# An antibody Fv against a mixed charged and hydrophobic surface

The site on UPF0102 protein SAMN05660349_03009, from Bacteroidales, poses a mixed chemical problem. Its charged R25, R34, K95 and D99 share a surface with hydrophobic L36 and F96, so a binder must cover nonpolar groups without stranding charges away from water. The structures here are models, and every effect on binding is an estimate that no experiment has tested.

Target sequence: MITFVQIIHMATHNITGKEGEAFARQYLEDKGYRILHCNWRYRHKELDIVASDGKELVVVEVKTRSDNYLVSPLESVDAAKIKCIVSAADVYARKFNVDLSIRFDIIAVVKCADGYRAEHIEDAFYAPLRK

Starting Fv: VH: QVQLKESGPGLVAPSQSLSITCTVSGLSITDNFFNWVRQPPGKGLEWLGMISPEGGTKYNSTLKSRLSISKDNSKSQIFLKMNSLQTIDDARYYCVRENSGIIALDYWGQGTLVTVSA VL: QAVVTQESALTTSPGETVTLTCRSSTGAVADKFIANWVQEKPDHLFTGLIGAAGRRVPGVPARFSGSLIGDKAALTITGAQTEDEAIYFCALLYNNRWVFGGGTKLTVL

Computed backbone of the complex, before any changes:
Amino acid sequence: MITFVQIIHMATHNITGKEGEAFARQYLEDKGYRILHCNWRYRHKELDIVASDGKELVVVEVKTRSDNYLVSPLESVDAAKIKCIVSAADVYARKFNVDLSIRFDIIAVVKCADGYRAEHIEDAFYAPLRK
Amino acid sequence: QVQLKESGPGLVAPSQSLSITCTVSGLSITDNFFNWVRQPPGKGLEWLGMISPEGGTKYNSTLKSRLSISKDNSKSQIFLKMNSLQTIDDARYYCVRENSGIIALDYWGQGTLVTVSA
Amino acid sequence: QAVVTQESALTTSPGETVTLTCRSSTGAVADKFIANWVQEKPDHLFTGLIGAAGRRVPGVPARFSGSLIGDKAALTITGAQTEDEAIYFCALLYNNRWVFGGGTKLTVL
Repeated sequence: MITFVQIIHMATHNITGKEGEAFARQYLEDKGYRILHCNWRYRHKELDIVASDGKELVVVEVKTRSDNYLVSPLESVDAAKIKCIVSAADVYARKFNVDLSIRFDIIAVVKCADGYRAEHIEDAFYAPLRK
Repeated sequence: QVQLKESGPGLVAPSQSLSITCTVSGLSITDNFFNWVRQPPGKGLEWLGMISPEGGTKYNSTLKSRLSISKDNSKSQIFLKMNSLQTIDDARYYCVRENSGIIALDYWGQGTLVTVSA
Repeated sequence: QAVVTQESALTTSPGETVTLTCRSSTGAVADKFIANWVQEKPDHLFTGLIGAAGRRVPGVPARFSGSLIGDKAALTITGAQTEDEAIYFCALLYNNRWVFGGGTKLTVL
């Protein structure tokens, strides 16, 4: 069983944020998610991917890693970033009159010798986590 | 006050192309998903394809080679093009807004009837 | 490609509760399908009723509700009215593409 730390050590290339987001989008589509918005920007708020699995609105933060990093996706999401994502999701929900429960996920993407690899962490954080 | 209005040719000769324009008022098309749906006479609904806010498209897999969807945000218009029409393509063609807040096919145009005949 | 199956016709009476169902040939609707319900009234008048997670489109009367029952999507009309006589289509979002059912003709006598 290959852990995420072992996957990061297998990474062979730098990957741009744009490449990581493109892979994450395709990954979610392959799992049956409806992609609603990508790279959504409004009034200084940014969301990487907004999608739905039919039950929830899913806000996805995409992390890209190169072989220069040894930090897991969970360790790289700090309280300040969570506040930004939650604030942006609140603005999104008001603008689009969202009447679905909102879930926050992380997808970490690395490029390895044999292609892209991803770890998808569902329910990675919640709105009240900053307490 | 949200209105979607389809405008098409009415009559199309076999093997020719169909172009339909959906003109939208009462909302901006820039941030919205739009779908094309058709209904053959006396039959059910068939989804043709969609266009996303950023201009990405998805198509009905059996019709994909014959379909093209595009839009012009400045004109509030969504376009459907279908090639190589045959009599099986007789239908009323609808422009449909997809509400991203609840993922609903909520606003429908009145549709435009297309008949393929010699 | 999934086949979406609905009852072809149902009859009810004013004030009664009626439930329409929607099934996918590829598996339970709850397993990553987004279900919609759409009403067709005479002269090709289409309106959306129910979006994802059973959410009612704003302006749709409260007697319309969407749910999942077993492996199917369901539209329930609680206290049917004569103006509810219409054709009701299920639409399932699967693999980022919509598929419509054949429609259920509801008669209210």

Binder residues are marked HC (heavy chain) or LC (light chain), numbered sequentially along each chain.

## CDR-H2, CDR-H3 and the target's arginines

The first design combines HC E54K, HC S100E and LC R97Q, and its predicted affinity stands below that of the start. HC E54 forms a salt bridge with target R25, which lysine would probably repel. HC S100 grazes target L36, H37, Y92 and F96, an awkward setting for a charge, while LC R97 has no steady partner. The variant finds no reliable placement, and no single edit can be blamed.

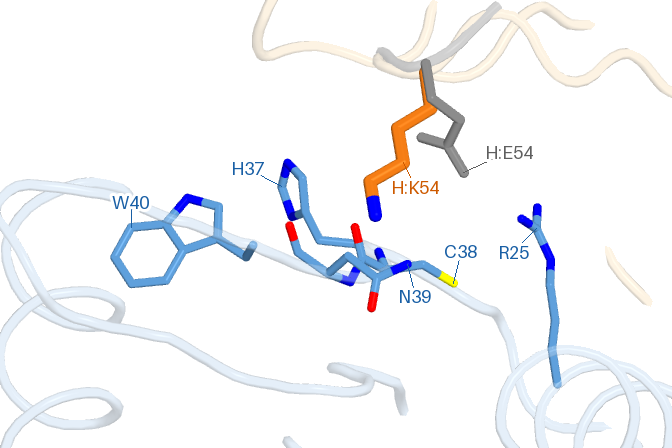
HC E54K overlaid on the earlier pose near target R25, H37 and C38, with the old side chain gray, the new one orange and target residues blue. Throughout, dashed lines are the polar contacts of just the one model drawn; only those that persist from model to model count as bonds in the text.

HC E54N with LC V29I makes the Fv bind worse in the prediction. LC V29 has no consistent target contact, whereas asparagine at HC 54 gives up the charge that pairs with target R25. That is the likelier cause, though the new interface is too uncertain to read.

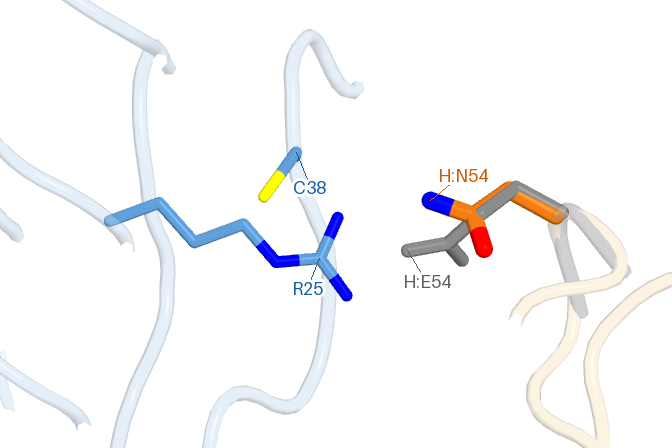
HC E54N overlaid on the earlier pose, beside target R25 and C38.

Against the start, HC E98L with HC N99S likely loses on predicted binding. In CDR-H3, HC N99 only brushes target F96, but HC E98 pairs with target R34. Leucine offers that arginine no countercharge, which may explain why the model settles on no clear pose. The start remains the best design so far.

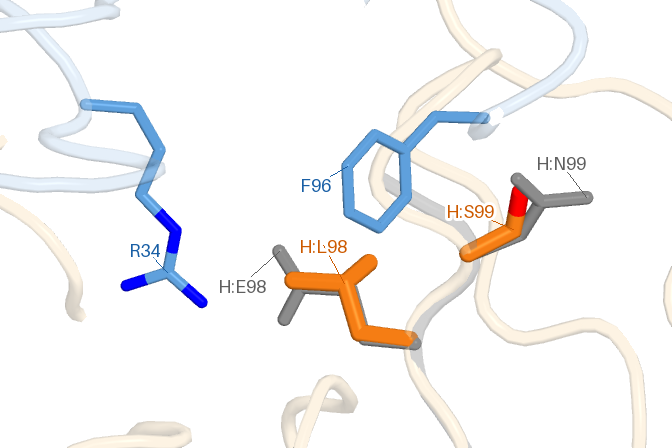
HC E98L and HC N99S overlaid on the earlier pose, with target R34 and F96.

## The heavy-chain loops around target H37 and F96

Predicted affinity after HC I29V stands above that of the start, and the edit is carried forward. Neither side chain at this CDR-H1 position contacts the target steadily, and HC I103 actually loses its contact with target L36. The contacts do not explain the gain, although a smaller side chain might let the loop settle differently.

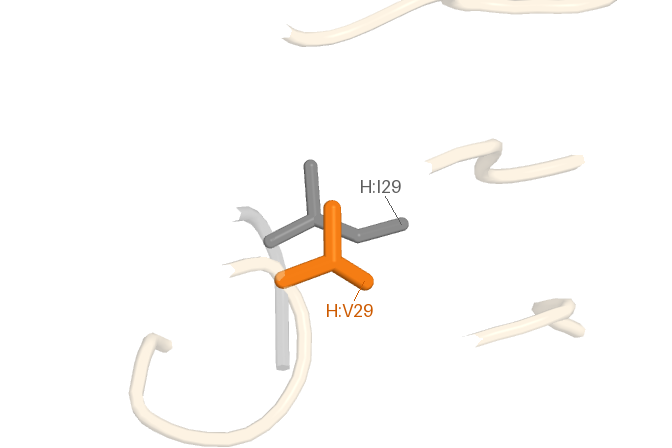
HC I29V, with no target residue close enough to draw.

HC S100F with LC I34V leaves modeled binding about the same, so neither is kept. Phenylalanine rests firmly against target L36, H37, Y92 and F96, while LC V34 keeps target G54 but loses D53. Among other shifts, HC D31 loses its salt bridge to target K95, and HC I102 leaves target D99. Gains and losses may cancel.

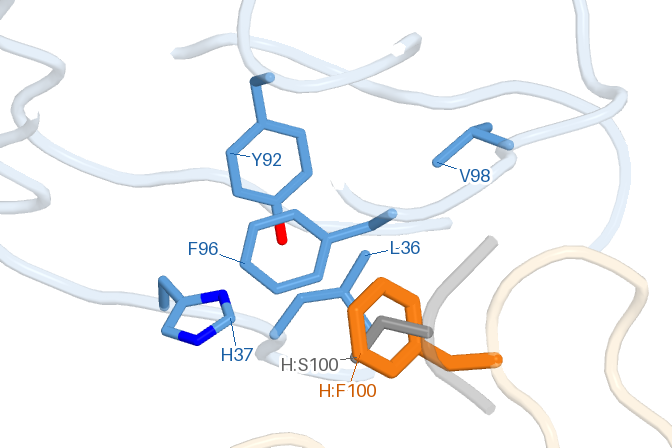
HC S100F among target L36, H37, Y92 and F96.

Against the best design so far, HC E54K alone likely loses by a wide margin in predicted binding. The glutamate in CDR-H2 now hydrogen-bonds to the backbone of target C38, while the lysine variant has no dependable pose. Lysine cannot accept a hydrogen bond and brings positive charge near target R25. With the two earlier edits here, this suggests a preference for an acid.

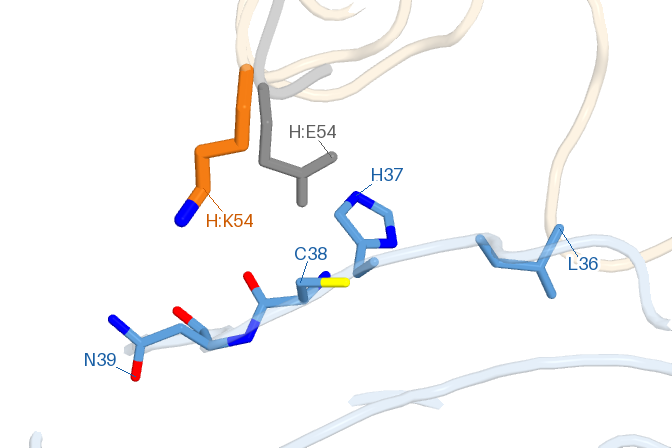
HC E54K overlaid on the earlier pose, beside target H37, C38 and N39.

Computed affinity after HC D31L stands far below that of the best design so far. This CDR-H1 aspartate pairs with target K95, leans on F96 and makes a backbone hydrogen bond to H37. Leucine might seem a good neighbor for the aromatic ring, but the model cannot place the variant confidently. The lost charge pairing is a plausible reason.

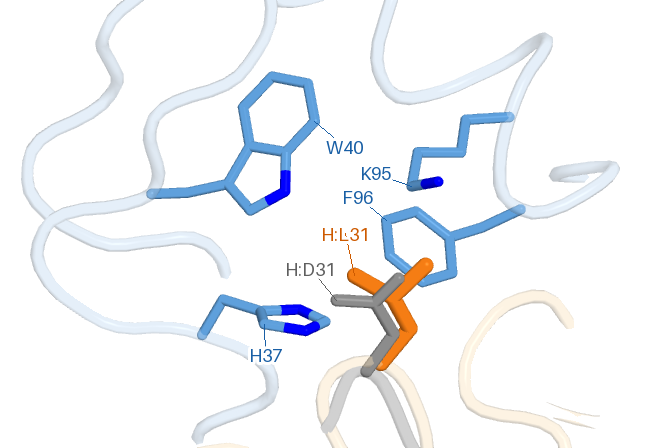
HC D31L overlaid on the earlier pose, near target H37, K95 and F96.

## The binder's grip on target D99 and R34

LC A53W with LC R55P makes predicted binding much worse. In CDR-L2, LC A53 skims target G54 and L100, while LC R55 lies against target D99, with both a salt bridge and a hydrogen bond to its backbone. No convincing complex emerges. Proline can make neither polar interaction, and tryptophan may be too bulky.

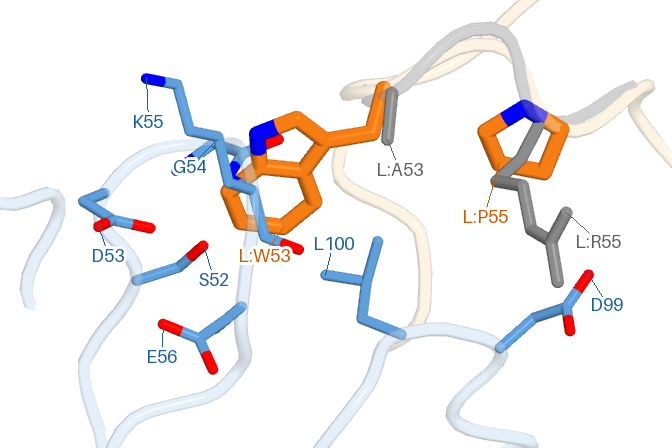
LC A53W and LC R55P overlaid on the earlier pose, near target G54, D99 and L100.

Against the best design so far, LC R55H likely loses on modeled binding. Histidine is shorter than arginine and mostly neutral, so it probably cannot reproduce the hold on target D99. The pose is again uncertain, but this time the loss belongs to one edit.

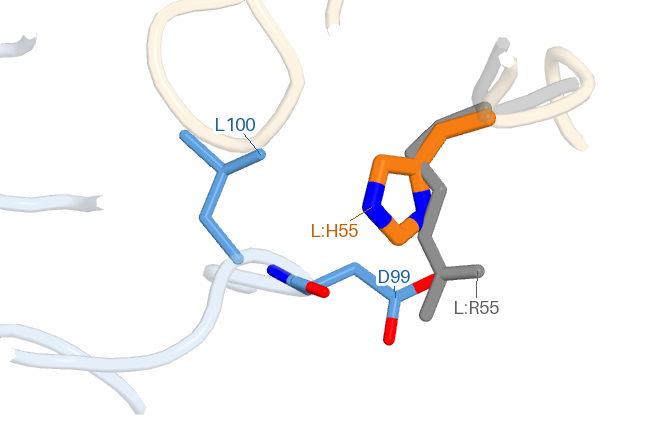
LC R55H beside target D99 and L100.

Predicted affinity after LC A30T and LC L93P stands far above that of the best design so far, and both are carried forward. Neither position gains contact: threonine loses alanine's faint touch on target K55, and proline only grazes target R34, where leucine sat snugly. Elsewhere, HC I103 regains target L36, LC I34 reaches target R34 as HC F33 leaves it, and LC A52 shifts from target G54 to L100. The benefit may come from this resettling, and cannot be assigned to either edit.

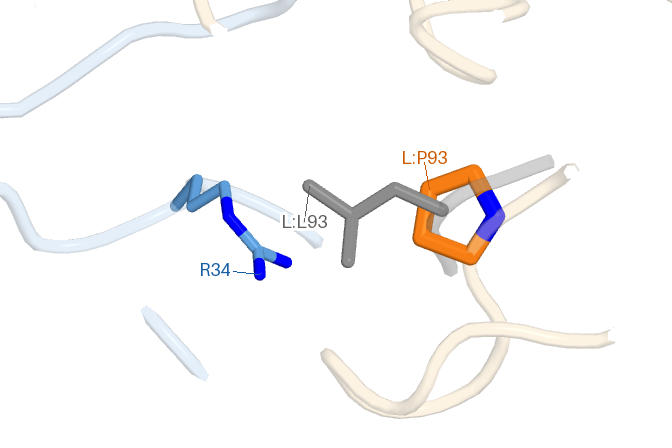
LC L93P next to target R34.

HC E98Q with LC W98E makes the Fv bind much worse in the model. Both original residues engage target R34, the glutamate through charge and the tryptophan through close packing. The variant has no trustworthy pose, which suggests that an acid moved to CDR-L3 cannot replace that combination.

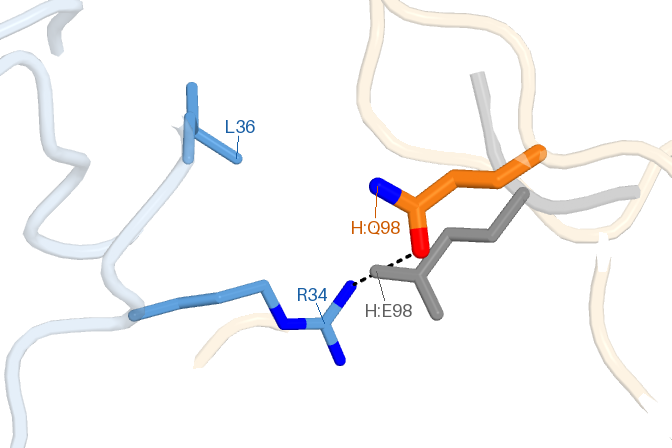
HC E98Q with target R34 and L36.

## HC position 100 and the surrounding loops

Against the best design so far, HC S100R with LC R55A likely loses heavily on predicted binding. HC S100 now sits against target F96, and LC R55 hydrogen-bonds to the backbone of target D99. The model cannot position the variant reliably. Crowding a charge into a largely nonpolar patch and removing that bond could each contribute.

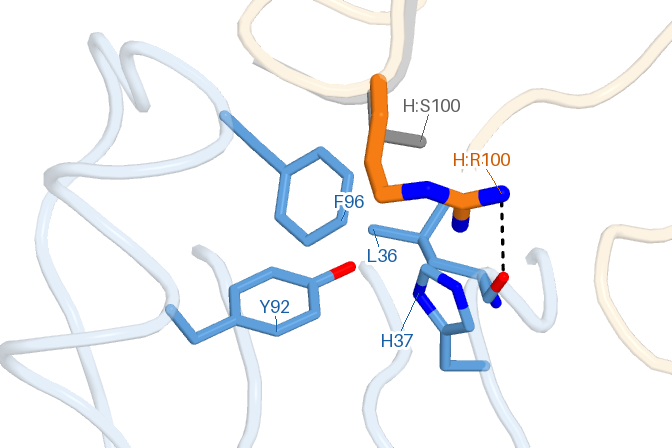
HC S100R near target L36, H37, Y92 and F96.

Modeled affinity after HC S100G and LC D31S stands far below that of the best design so far. LC 31 still touches target K55, but glycine loses target F96 and just skims L36. HC I102 and LC A52 also lose contacts, although LC R55 regains its salt bridge to target D99. A looser CDR-H3 or the missing acid near target K55 could be responsible.

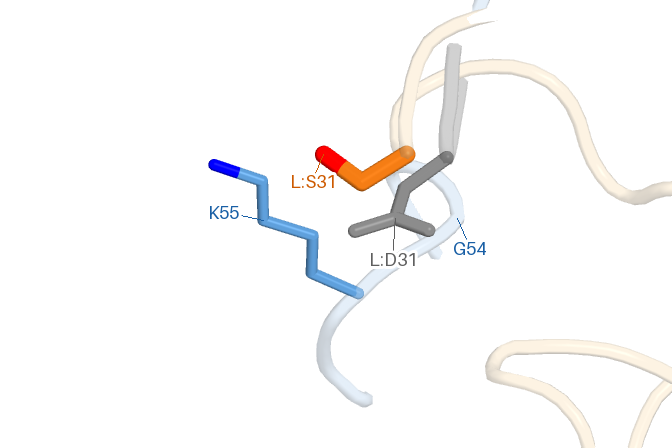
LC D31S beside target G54 and K55.

HC S100L, LC P93L and LC R97Q together improve predicted binding, and all are kept. HC L100 meets both target L36 and F96, a sensible hydrophobic match. The restored LC L93 lies against target R34 again, so proline is not required there, and LC 97 remains without a steady partner. The gain comes despite lost contacts from HC D31, K58 and I103 to target H37, E29 and L36, respectively.

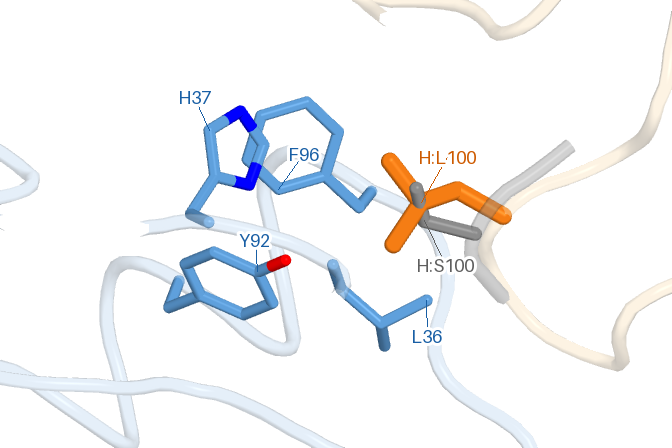
HC S100L among target L36, H37, Y92 and F96.

Against the best design so far, HC P53V with LC D31Y likely wins on predicted binding, and both are carried forward. Valine keeps the contact with target H37, and tyrosine keeps target K55, so an acid is not required at LC 31. HC K58 recovers its salt bridge to target E29, and HC I103 replaces HC L100 on target L36, while LC N96 loses a backbone bond to target Y33. Which edit helps is unresolved.

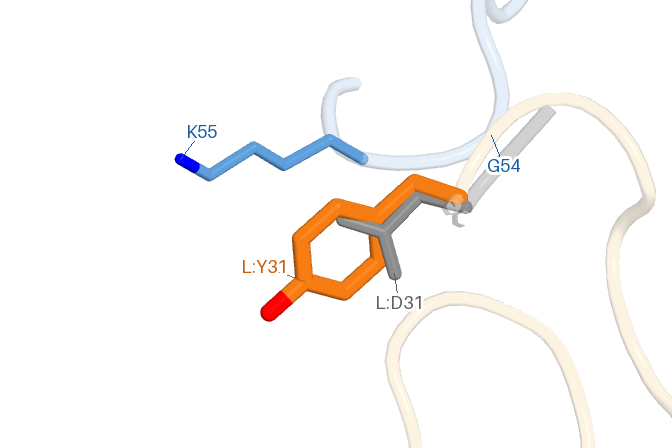
LC D31Y beside target G54 and K55.

Computed affinity after LC A53V and LC N96H stands about level with that of the best design so far, and neither is kept. Valine loses alanine's backbone hydrogen bond with target G54. Histidine trades a hydrogen bond to target R34 for one to the E29 backbone, plus packing on E29 and G32. HC I103 also leaves target L36, and the exchanges appear to balance.

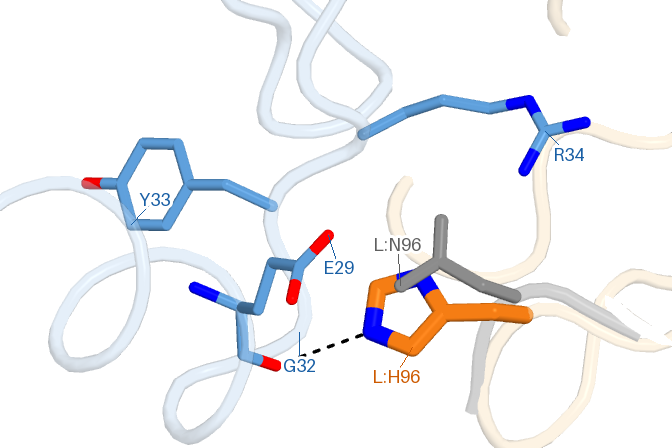
LC N96H near target E29, G32, Y33 and R34.

HC L100Y with HC I103M makes predicted binding much worse. Where leucine touches only target F96, tyrosine contacts L36, H37, Y92 and F96, hydrogen-bonding to the first three. Methionine leaves target L36 for R34 and S52. These richer contacts do not explain the loss, though two bulkier residues may strain CDR-H3.

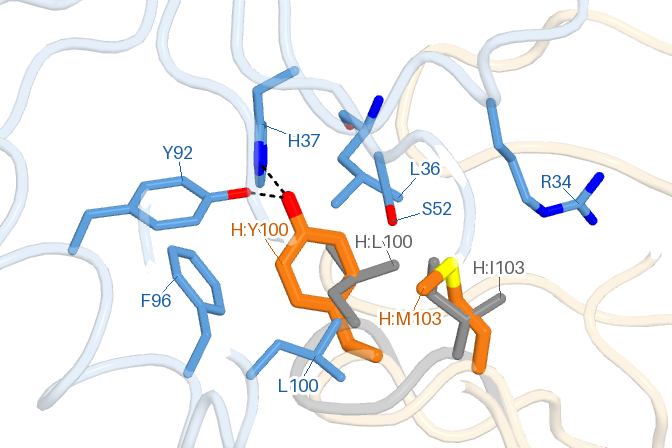
HC L100Y and HC I103M with target R34, L36, H37, S52, Y92 and F96.

## The whole interface

The best design overall carries HC I29V, P53V and S100L with LC A30T, D31Y and R97Q. It has a confidently modeled interface and is predicted to bind far better than the start.

Final Fv: VH: QVQLKESGPGLVAPSQSLSITCTVSGLSVTDNFFNWVRQPPGKGLEWLGMISVEGGTKYNSTLKSRLSISKDNSKSQIFLKMNSLQTIDDARYYCVRENLGIIALDYWGQGTLVTVSA VL: QAVVTQESALTTSPGETVTLTCRSSTGAVTYKFIANWVQEKPDHLFTGLIGAAGRRVPGVPARFSGSLIGDKAALTITGAQTEDEAIYFCALLYNNQWVFGGGTKLTVL

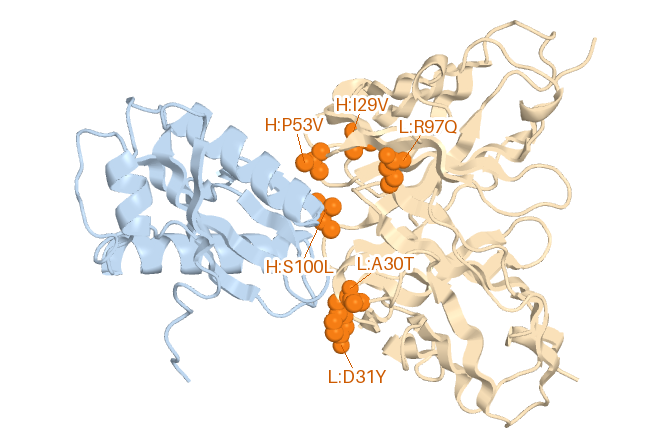
The final complex, with the target pale blue, the binder pale orange and side chains that differ from the start as orange spheres.

The predictions favor keeping the polar anchors. Single edits support aspartate at HC 31 facing target K95, glutamate at HC 54 near target C38 and R25, and arginine at LC 55 facing target D99. Glutamate at HC 98, paired with target R34, also looks important, although it is only ever changed in combination.

Around those anchors, the models favor medium-sized nonpolar side chains: HC L100 on target F96, HC I103 on target L36 and HC V53 on target H37, with LC Y31 along target K55. These choices are less certain because none is tested alone.

The predictions argue against neutralizing or reversing the anchors, and designs with a charge or glycine at HC 100 all fare worse. Designs with an aromatic ring there add contacts without any predicted gain, so this target appears to want matched charges and a comfortable fit more than extra bulk.